The target is a HipA N-terminal subdomain 1 domain-containing protein from Blastococcus.

Target sequence: MGLFRKFSYSDGRWSTGGPTAVPFLLLDVHDSGFATVDYRMADASGGRFFLRYEPRFYFDDPDAADPVDAPAEAEGFTRWAREATGAELDPDDVLRLMASPTGAPPQDEVVELTVERMNELAGLPPLEWPTDPHAYAG

Starting minibinder: MSKEELAKEIEEAFAPFGSNFGPEELKFLVKLIAKKRYGKSVKELSDEQLEEILAEIYYAVMDSAKGDELTPEEIEKIYEEKKDIMLAFLRGE

Co-folded model of the target and the binder:
């Protein structure tokens, strides 16, 4: 049992409301098990990838989400990070953050840890996770 | 006791509530509260501070679980049986 929480990043800060500008990032944490990352650049391009698990493997349901073109999304996220924070990412480092496209077991034991590594890598400020234990109980 | 054995004991402490809350969630949340409340890493916490945080997490998870299967007395008994093992797990023993 874990955290269900949505965050958005725009205009240099995280919030729990929707994004107010481009570029933006949407982060949807599901049960501390996986997260969906949606990114959007100022030219309206963007994409989506997952952290820790893709939903199709997490739920054992091939229709739970569209497959991810991991190399394409890694490149897209590097462009997003450069525009949003000025960070210069290696796409291979982004690939290592992303959920395995084959469903291989993740290294992080909760997705919050993967998010922290993503934020550090991408020059994003740390999230303020809820500290109320009830938020994680389910 | 090995790391794996401690992790299994944590899972057992929370299992009666039908919760998937486990050792990984416990470790993350203790770290988070230590930093927010005391500005400390888990290693820097006094035993009293760590115990306080552990109890808060345990009873919050219990309060949120959908089990009316256990009385408050049974829940407290499990906590007292598992407390020292959970503390050892959190200290990295």
């Amino acid at each position: 049992m874990g955290l269900f929480r949505k965050f958005s990043y725009s205009d240099g800060r995280w919030s729990t409301g929707g994004p107010t500008a481009v570029p933006f990032l949407l982060l949807d944490v599901h049960d501390s098990g996986f997260a969906t990352v949606d990114y959007r650049m100022a030219d309206a391009s963007g994409g989506r990838f997952f952290l820790r698990y893709e939903p199709r493997f997490y739920f054992d349901d091939p229709d739970a989400a569209d497959p991810v073109d991991a190399p394409a999304e890694a490149e897209g996220f590097t462009r997003w990070a450069r525009e949003a924070t000025g960070a210069e990412l290696d796409p291979d480092d982004v690939l290592r953050l992303m959920a395995s496209p084959t469903g291989a077991p993740p290294q992080d034991e909760v997705v919050e840890l993967t998010v922290e590594r993503m934020n550090e890598l991408a020059g994003l400020p740390p999230l303020e996770w809820p500290t109320d234990p009830h938020a994680y109980a389910g | 006791m090995s790391k794996e054995e401690l992790a299994k004991e944590i899972e057992e402490a929370f299992a009666p509530f039908g919760s998937n809350f486990g050792p990984e969630e416990l470790k993350f949340l203790v770290k988070l509260i230590a930093k927010k409340r005391y500005g400390k890493s888990v290693k820097e916490l006094s035993d009293e501070q760590l115990e306080e945080i552990l109890a808060e997490i345990y009873y919050a998870v219990m309060d949120s679980a959908k089990g009316d299967e256990l009385t408050p007395e049974e829940i407290e008994k499990i906590y007292e049986e598992k407390k020292d093992i959970m503390l050892a797990f959190l200290r990295g023993e």

All structures and binding effects here come from computation rather than measurement.

## Trial 1

In the starting design, our first parent, Glu24 lies against the target's like-charged Glu109, while Phe28 touches target Val110, Glu112, Leu113, Trp129 and Tyr136. Is Glu24Leu/Phe28Asp a gain, a loss or neutral for binding?

A large predicted loss, with no reliable pose. Aspartate probably suits this greasy, acid-edged patch poorly, though the two substitutions cannot be separated.

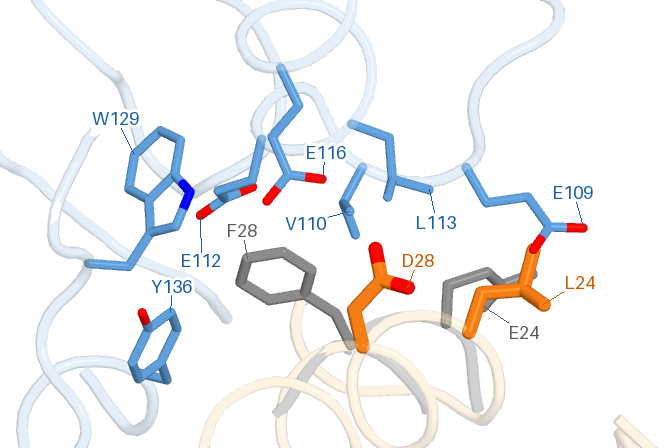
Glu24Leu/Phe28Asp superimposed near target Glu109, Val110 and Trp129, with old side chains gray, new ones orange and target residues blue. Only one of the repeated predictions is pictured each time, with dashes for its possible hydrogen bonds; the text goes by what most predictions agree on, which may be fewer bonds.

## Trial 2

Binder Phe28 covers that patch, and Ile57 touches target Pro133. Would dropping Phe28Arg/Ile57Met mean missing a better binder?

No, predicted binding declines sharply, and the complex is uncertain. Arginine could pair with nearby acids, but probably cannot replace the ring's nonpolar packing.

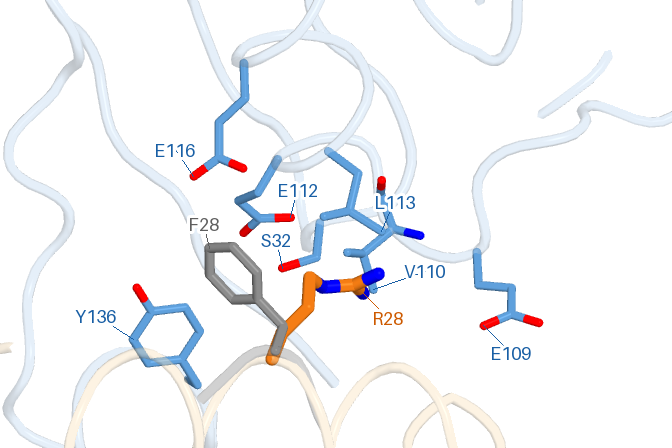
Phe28Arg superimposed near target Glu112, Leu113 and Tyr136.

## Trial 3

Binder Leu29 rests on target Pro133 and Tyr136, and Ala60 on Pro133 and His134. Is binding lost with Leu29Met/Ala60Leu?

Yes, it is predicted to fall steeply. No convincing pose emerges; both substitutions stay nonpolar, so shape or crowding around Pro133 may be responsible.

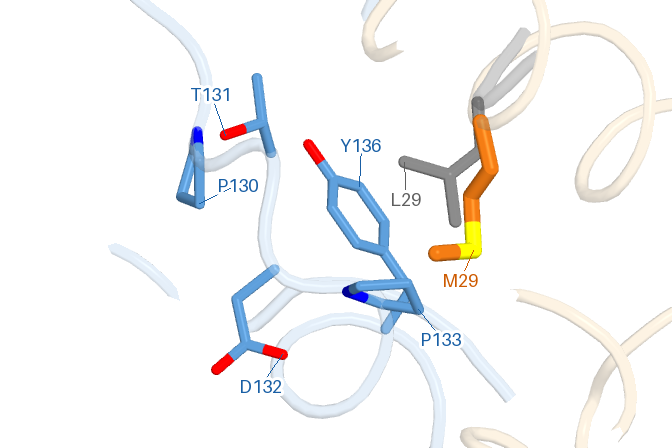
Leu29Met superimposed near target Pro133 and Tyr136.

## Trial 4

Val61, on the binder's third helix, touches target Ala137. Does Val61Ala favour or disfavour complex formation?

It is predicted to favour it, and this variant becomes the parent. Ala61 meets target Pro133, binder Phe17 gains Pro133 and His134, and binder Lys3 forms a salt bridge with Asp108, although a few other contacts lapse. The smaller side chain may let the binder settle better around the proline.

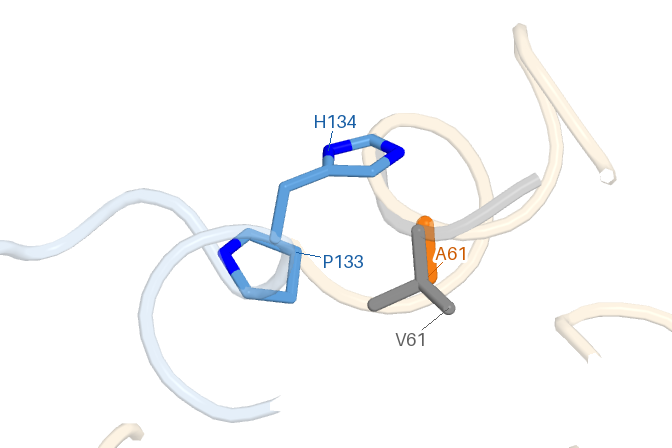
Val61Ala superimposed near target Pro133 and His134.

## Trial 5

Binder Phe28 and Leu32 both touch target Trp129, with Leu32 also reaching Thr131. What's the likely effect of Phe28Leu/Leu32Lys?

Likely a large loss in binding, with no dependable placement. Removing a ring and adding a charge plausibly weakens the nonpolar cover over Trp129.

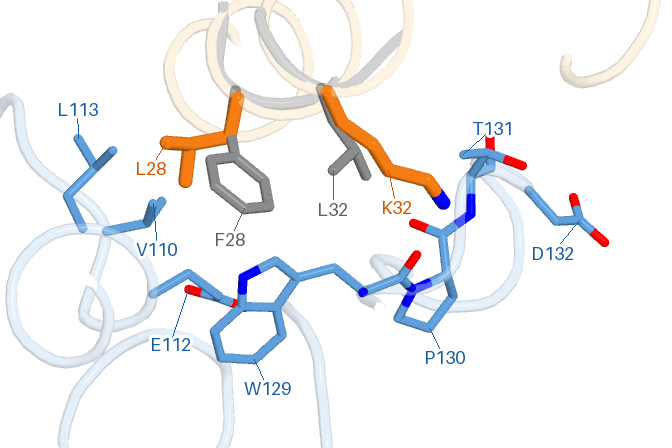
Phe28Leu/Leu32Lys superimposed near target Leu113, Trp129 and Thr131.

## Trial 6

Binder Lys31 touches target Leu113 and pairs with Glu116; Ala60 touches Pro133. True or false: Lys31Arg/Ala60Phe binds less tightly than the parent?

True, and by a wide predicted margin. Arg31 keeps the salt bridge but leaves Leu113, Phe60 touches target Asp132 and Pro133, and the Lys3 bridge disappears. Phenylalanine may be too bulky here, though either substitution could be costly.

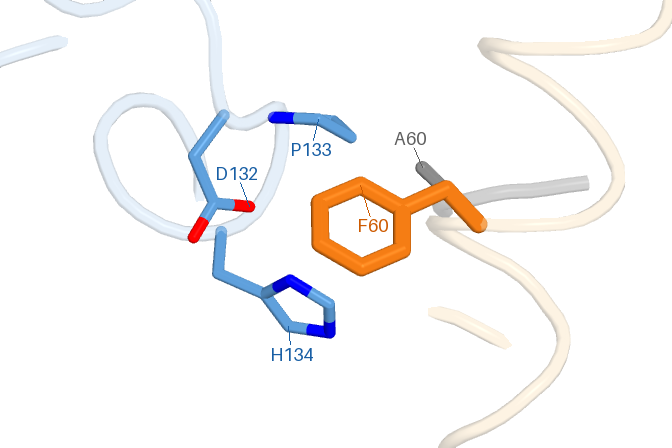
Ala60Phe near target Asp132, Pro133 and His134.

## Trial 7

Binder Lys3 pairs with target Asp108, and Ile33 rests against Thr131. Does Lys3Arg/Ile33Met count as gain, loss or neutral?

Neutral, by prediction, so the parent stays. Arg3 finds no lasting partner and Met33 only grazes Thr131, suggesting that neither original contact is essential.

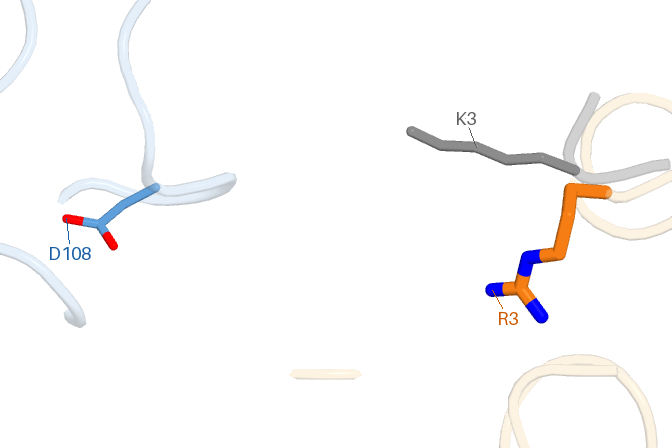
Lys3Arg near target Asp108.

## Trial 8

Phe21, in a binder loop, touches target Pro133 and Tyr136, and Ala60 also meets Pro133. If we discard Phe21Trp/Ala60Asp, do we miss a better binder?

No, modelled binding is far weaker, and the pose is unresolved. The larger ring may not fit, or aspartate may pay for losing water against the proline.

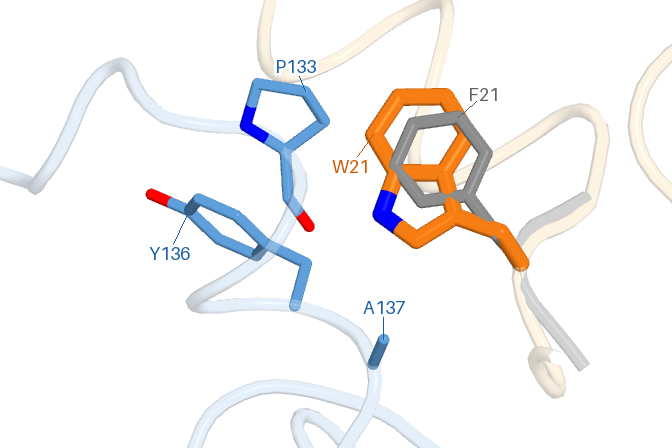
Phe21Trp superimposed near target Pro133, Tyr136 and Ala137.

## Trial 9

Binder Lys3 bridges to target Asp108, while Phe28 spans the patch from Val110 to Trp129. Does Lys3Glu/Phe28Leu cost binding?

Yes, heavily, according to the prediction. Leu28 keeps Val110, Glu112 and Tyr136 but misses Leu113 and Trp129. Glu3 has no stable contact, and binder Lys31 loses its bridge to Glu116. Since the Lys3 bridge seemed dispensable in trial 7, leucine's shorter reach is the likelier cause, although Glu3 could also repel Asp108.

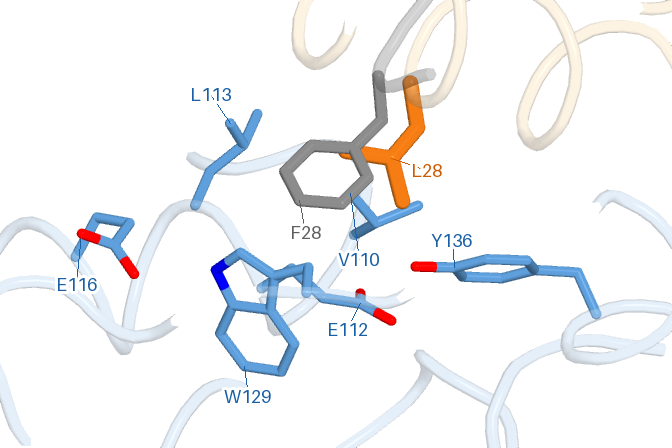
Phe28Leu near target Leu113, Trp129 and Tyr136.

## Trial 10

Binder Glu25 lies against target Tyr136, and Ala60 against Pro133. Is the complex favoured or disfavoured by Glu25Tyr/Ala60Val?

Strongly disfavoured in the model. Tyr25 hydrogen-bonds to target Ser32 and Glu112, and Val60 adds His134, but the binder shifts and its Phe17 leaves Pro133 and His134. The added bulk may buy these contacts at the expense of overall fit.

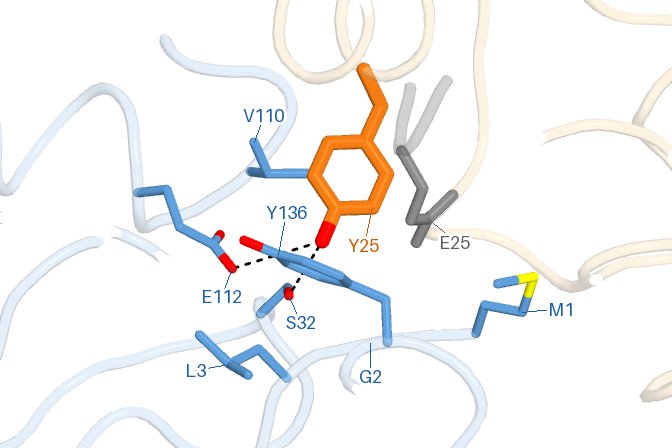
Glu25Tyr near target Ser32, Glu112 and Tyr136.

## Trial 11

Binder Asn20 brushes target Met1, while Phe28 fills its usual patch. What should we expect from Asn20Gln/Phe28Met?

Probably a large drop in binding, with no trustworthy pose. Methionine is nonpolar but flexible, and may be a poor stand-in for a flat ring; Gln20's share is unknown.

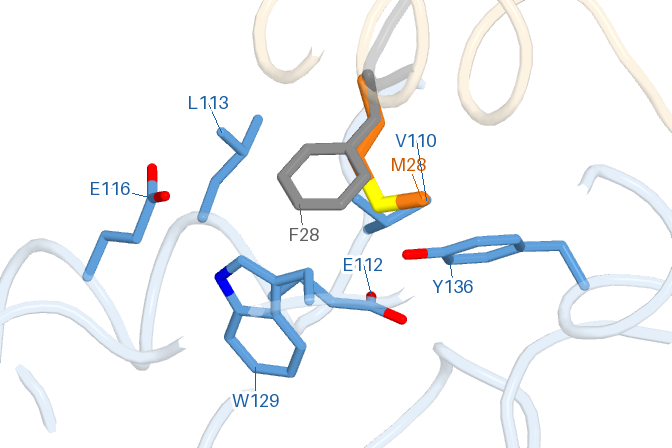
Phe28Met superimposed near target Leu113, Trp129 and Tyr136.

## Trial 12

Binder Glu25 touches target Tyr136, and Ser64 hydrogen-bonds to His134. True or false: Glu25Val/Ser64Glu weakens binding?

False; predicted binding is tighter, and both substitutions pass into the new parent. Val25 keeps Tyr136, while Glu64 retains the hydrogen bond and lies against target His134, Ala137 and Gly138. Binder Phe17 and Lys3 lose their contacts. Valine may suit the tyrosine ring better than an acid does, and glutamate reaches farther than serine, so either could help.

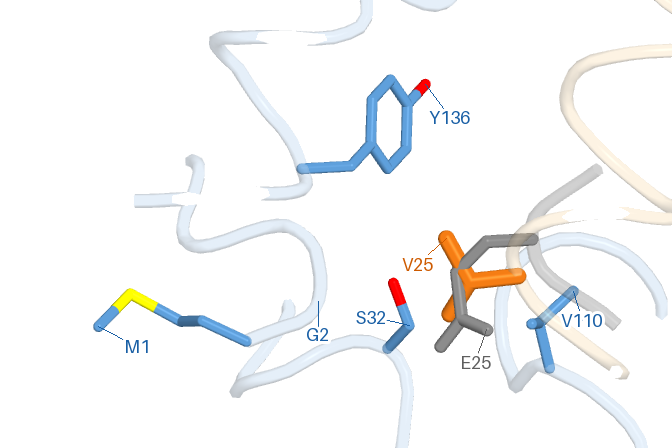
Glu25Val near target Val110 and Tyr136.

## Trial 13

Binder Val25 now sits on target Tyr136. Would you label Val25Ala a gain, a loss or neutral?

A predicted loss. Ala25 leaves Tyr136 and only skims target Val110, and binder Asn20 loses its backbone hydrogen bond to Met1. This lone substitution suggests that position 25 needs enough nonpolar bulk to reach the tyrosine.

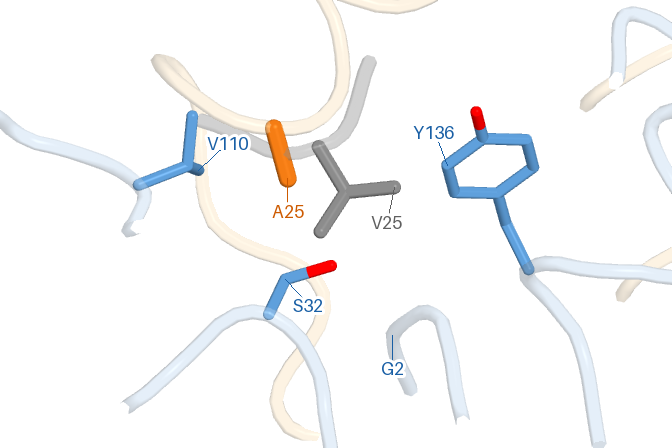
Val25Ala near target Val110 and Tyr136.

## Trial 14

Binder Leu32 touches target Trp129 and Thr131, whereas Arg37 has no persistent target contact. Would leaving out Leu32Val/Arg37Lys mean missing a better binder?

Yes, it is predicted to bind better and becomes the parent. Val32 keeps only Trp129, Lys37 stays off the target, and binder Phe17 returns to Pro133 and His134, adding Ala137. A smaller residue 32 may ease that seating, but the contacts do not establish which substitution helps.

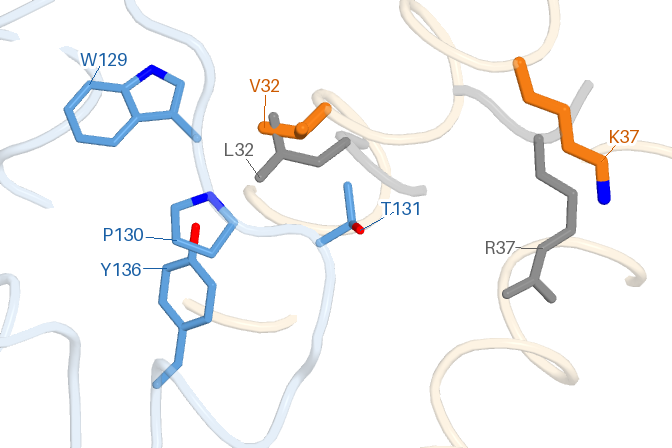
Leu32Val/Arg37Lys with target Trp129, Thr131 and Tyr136.

## Trial 15

Binder Val32 rests on target Trp129, and Lys36 lightly touches Thr131. Is binding lost with Val32Arg/Lys36Glu?

Yes, the computed decline is large. Arg32 forms a salt bridge with target Glu116 and Glu36 hydrogen-bonds to Thr131, but the binder moves, losing Trp129 at position 32 and Phe17's contacts. The new polar links apparently cannot repay the lost packing.

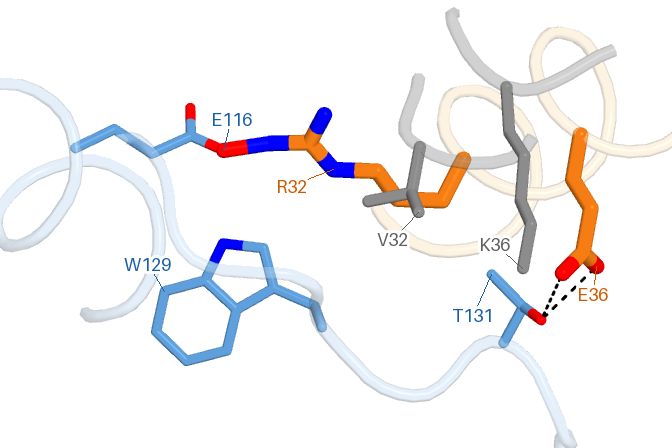
Val32Arg/Lys36Glu near target Glu116, Trp129 and Thr131.

## Trial 16

Binder Val25 and Phe28 share target Tyr136, with Phe28 also covering Leu113 and Trp129. Does Val25Ile/Phe28Lys help or hinder complex formation?

It is predicted to hinder it greatly, leaving no credible pose. Isoleucine is the milder change, so lysine on the nonpolar patch is the main suspect.

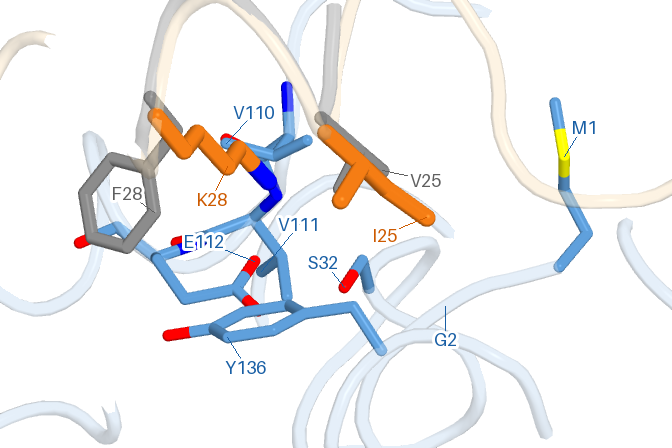
Val25Ile/Phe28Lys superimposed near target Val110, Glu112 and Tyr136.

## What this target wants

The best design is trial 14's, carrying Glu25Val/Leu32Val/Arg37Lys/Val61Ala/Ser64Glu. It has a confidently modelled interface and is predicted to bind far better than the start.

Final sequence: MSKEELAKEIEEAFAPFGSNFGPEVLKFLVKVIAKKKYGKSVKELSDEQLEEILAEIYYAAMDEAKGDELTPEEIEKIYEEKKDIMLAFLRGE

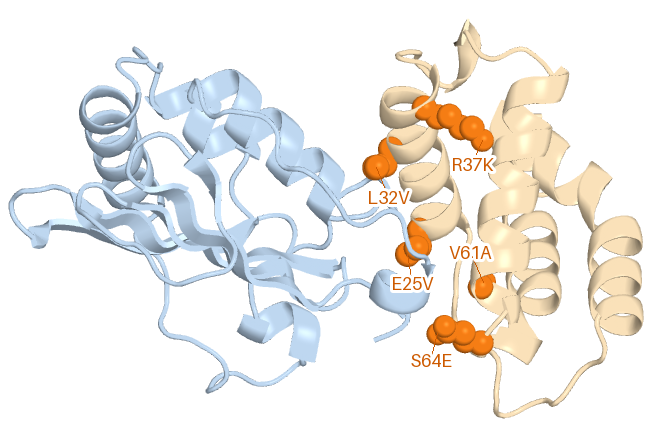
The final complex, with the target pale blue, the binder pale orange and substituted side chains as orange spheres.

The predictions favour a nonpolar face on the binder's second helix, centred on Phe28 against target Val110, Glu112, Leu113, Trp129 and Tyr136. Every variant replacing that ring fares far worse, though each carries a second substitution. Beside it, they favour compact hydrophobic residues: Val25 on Tyr136, where alanine seems too short, and Val32 on Trp129. At the edge, binder Lys31 pairs with target Glu116.

Around target Pro133, they favour small residues at binder positions 60 and 61, alongside Phe17, Phe21 and Leu29. Val61Ala helps on its own, and every variant enlarging Ala60 does poorly, again always with another substitution.

They argue against charge at binder positions 28 and 32, extra bulk at 60, and new hydrogen bonds or salt bridges that come at the cost of nonpolar packing.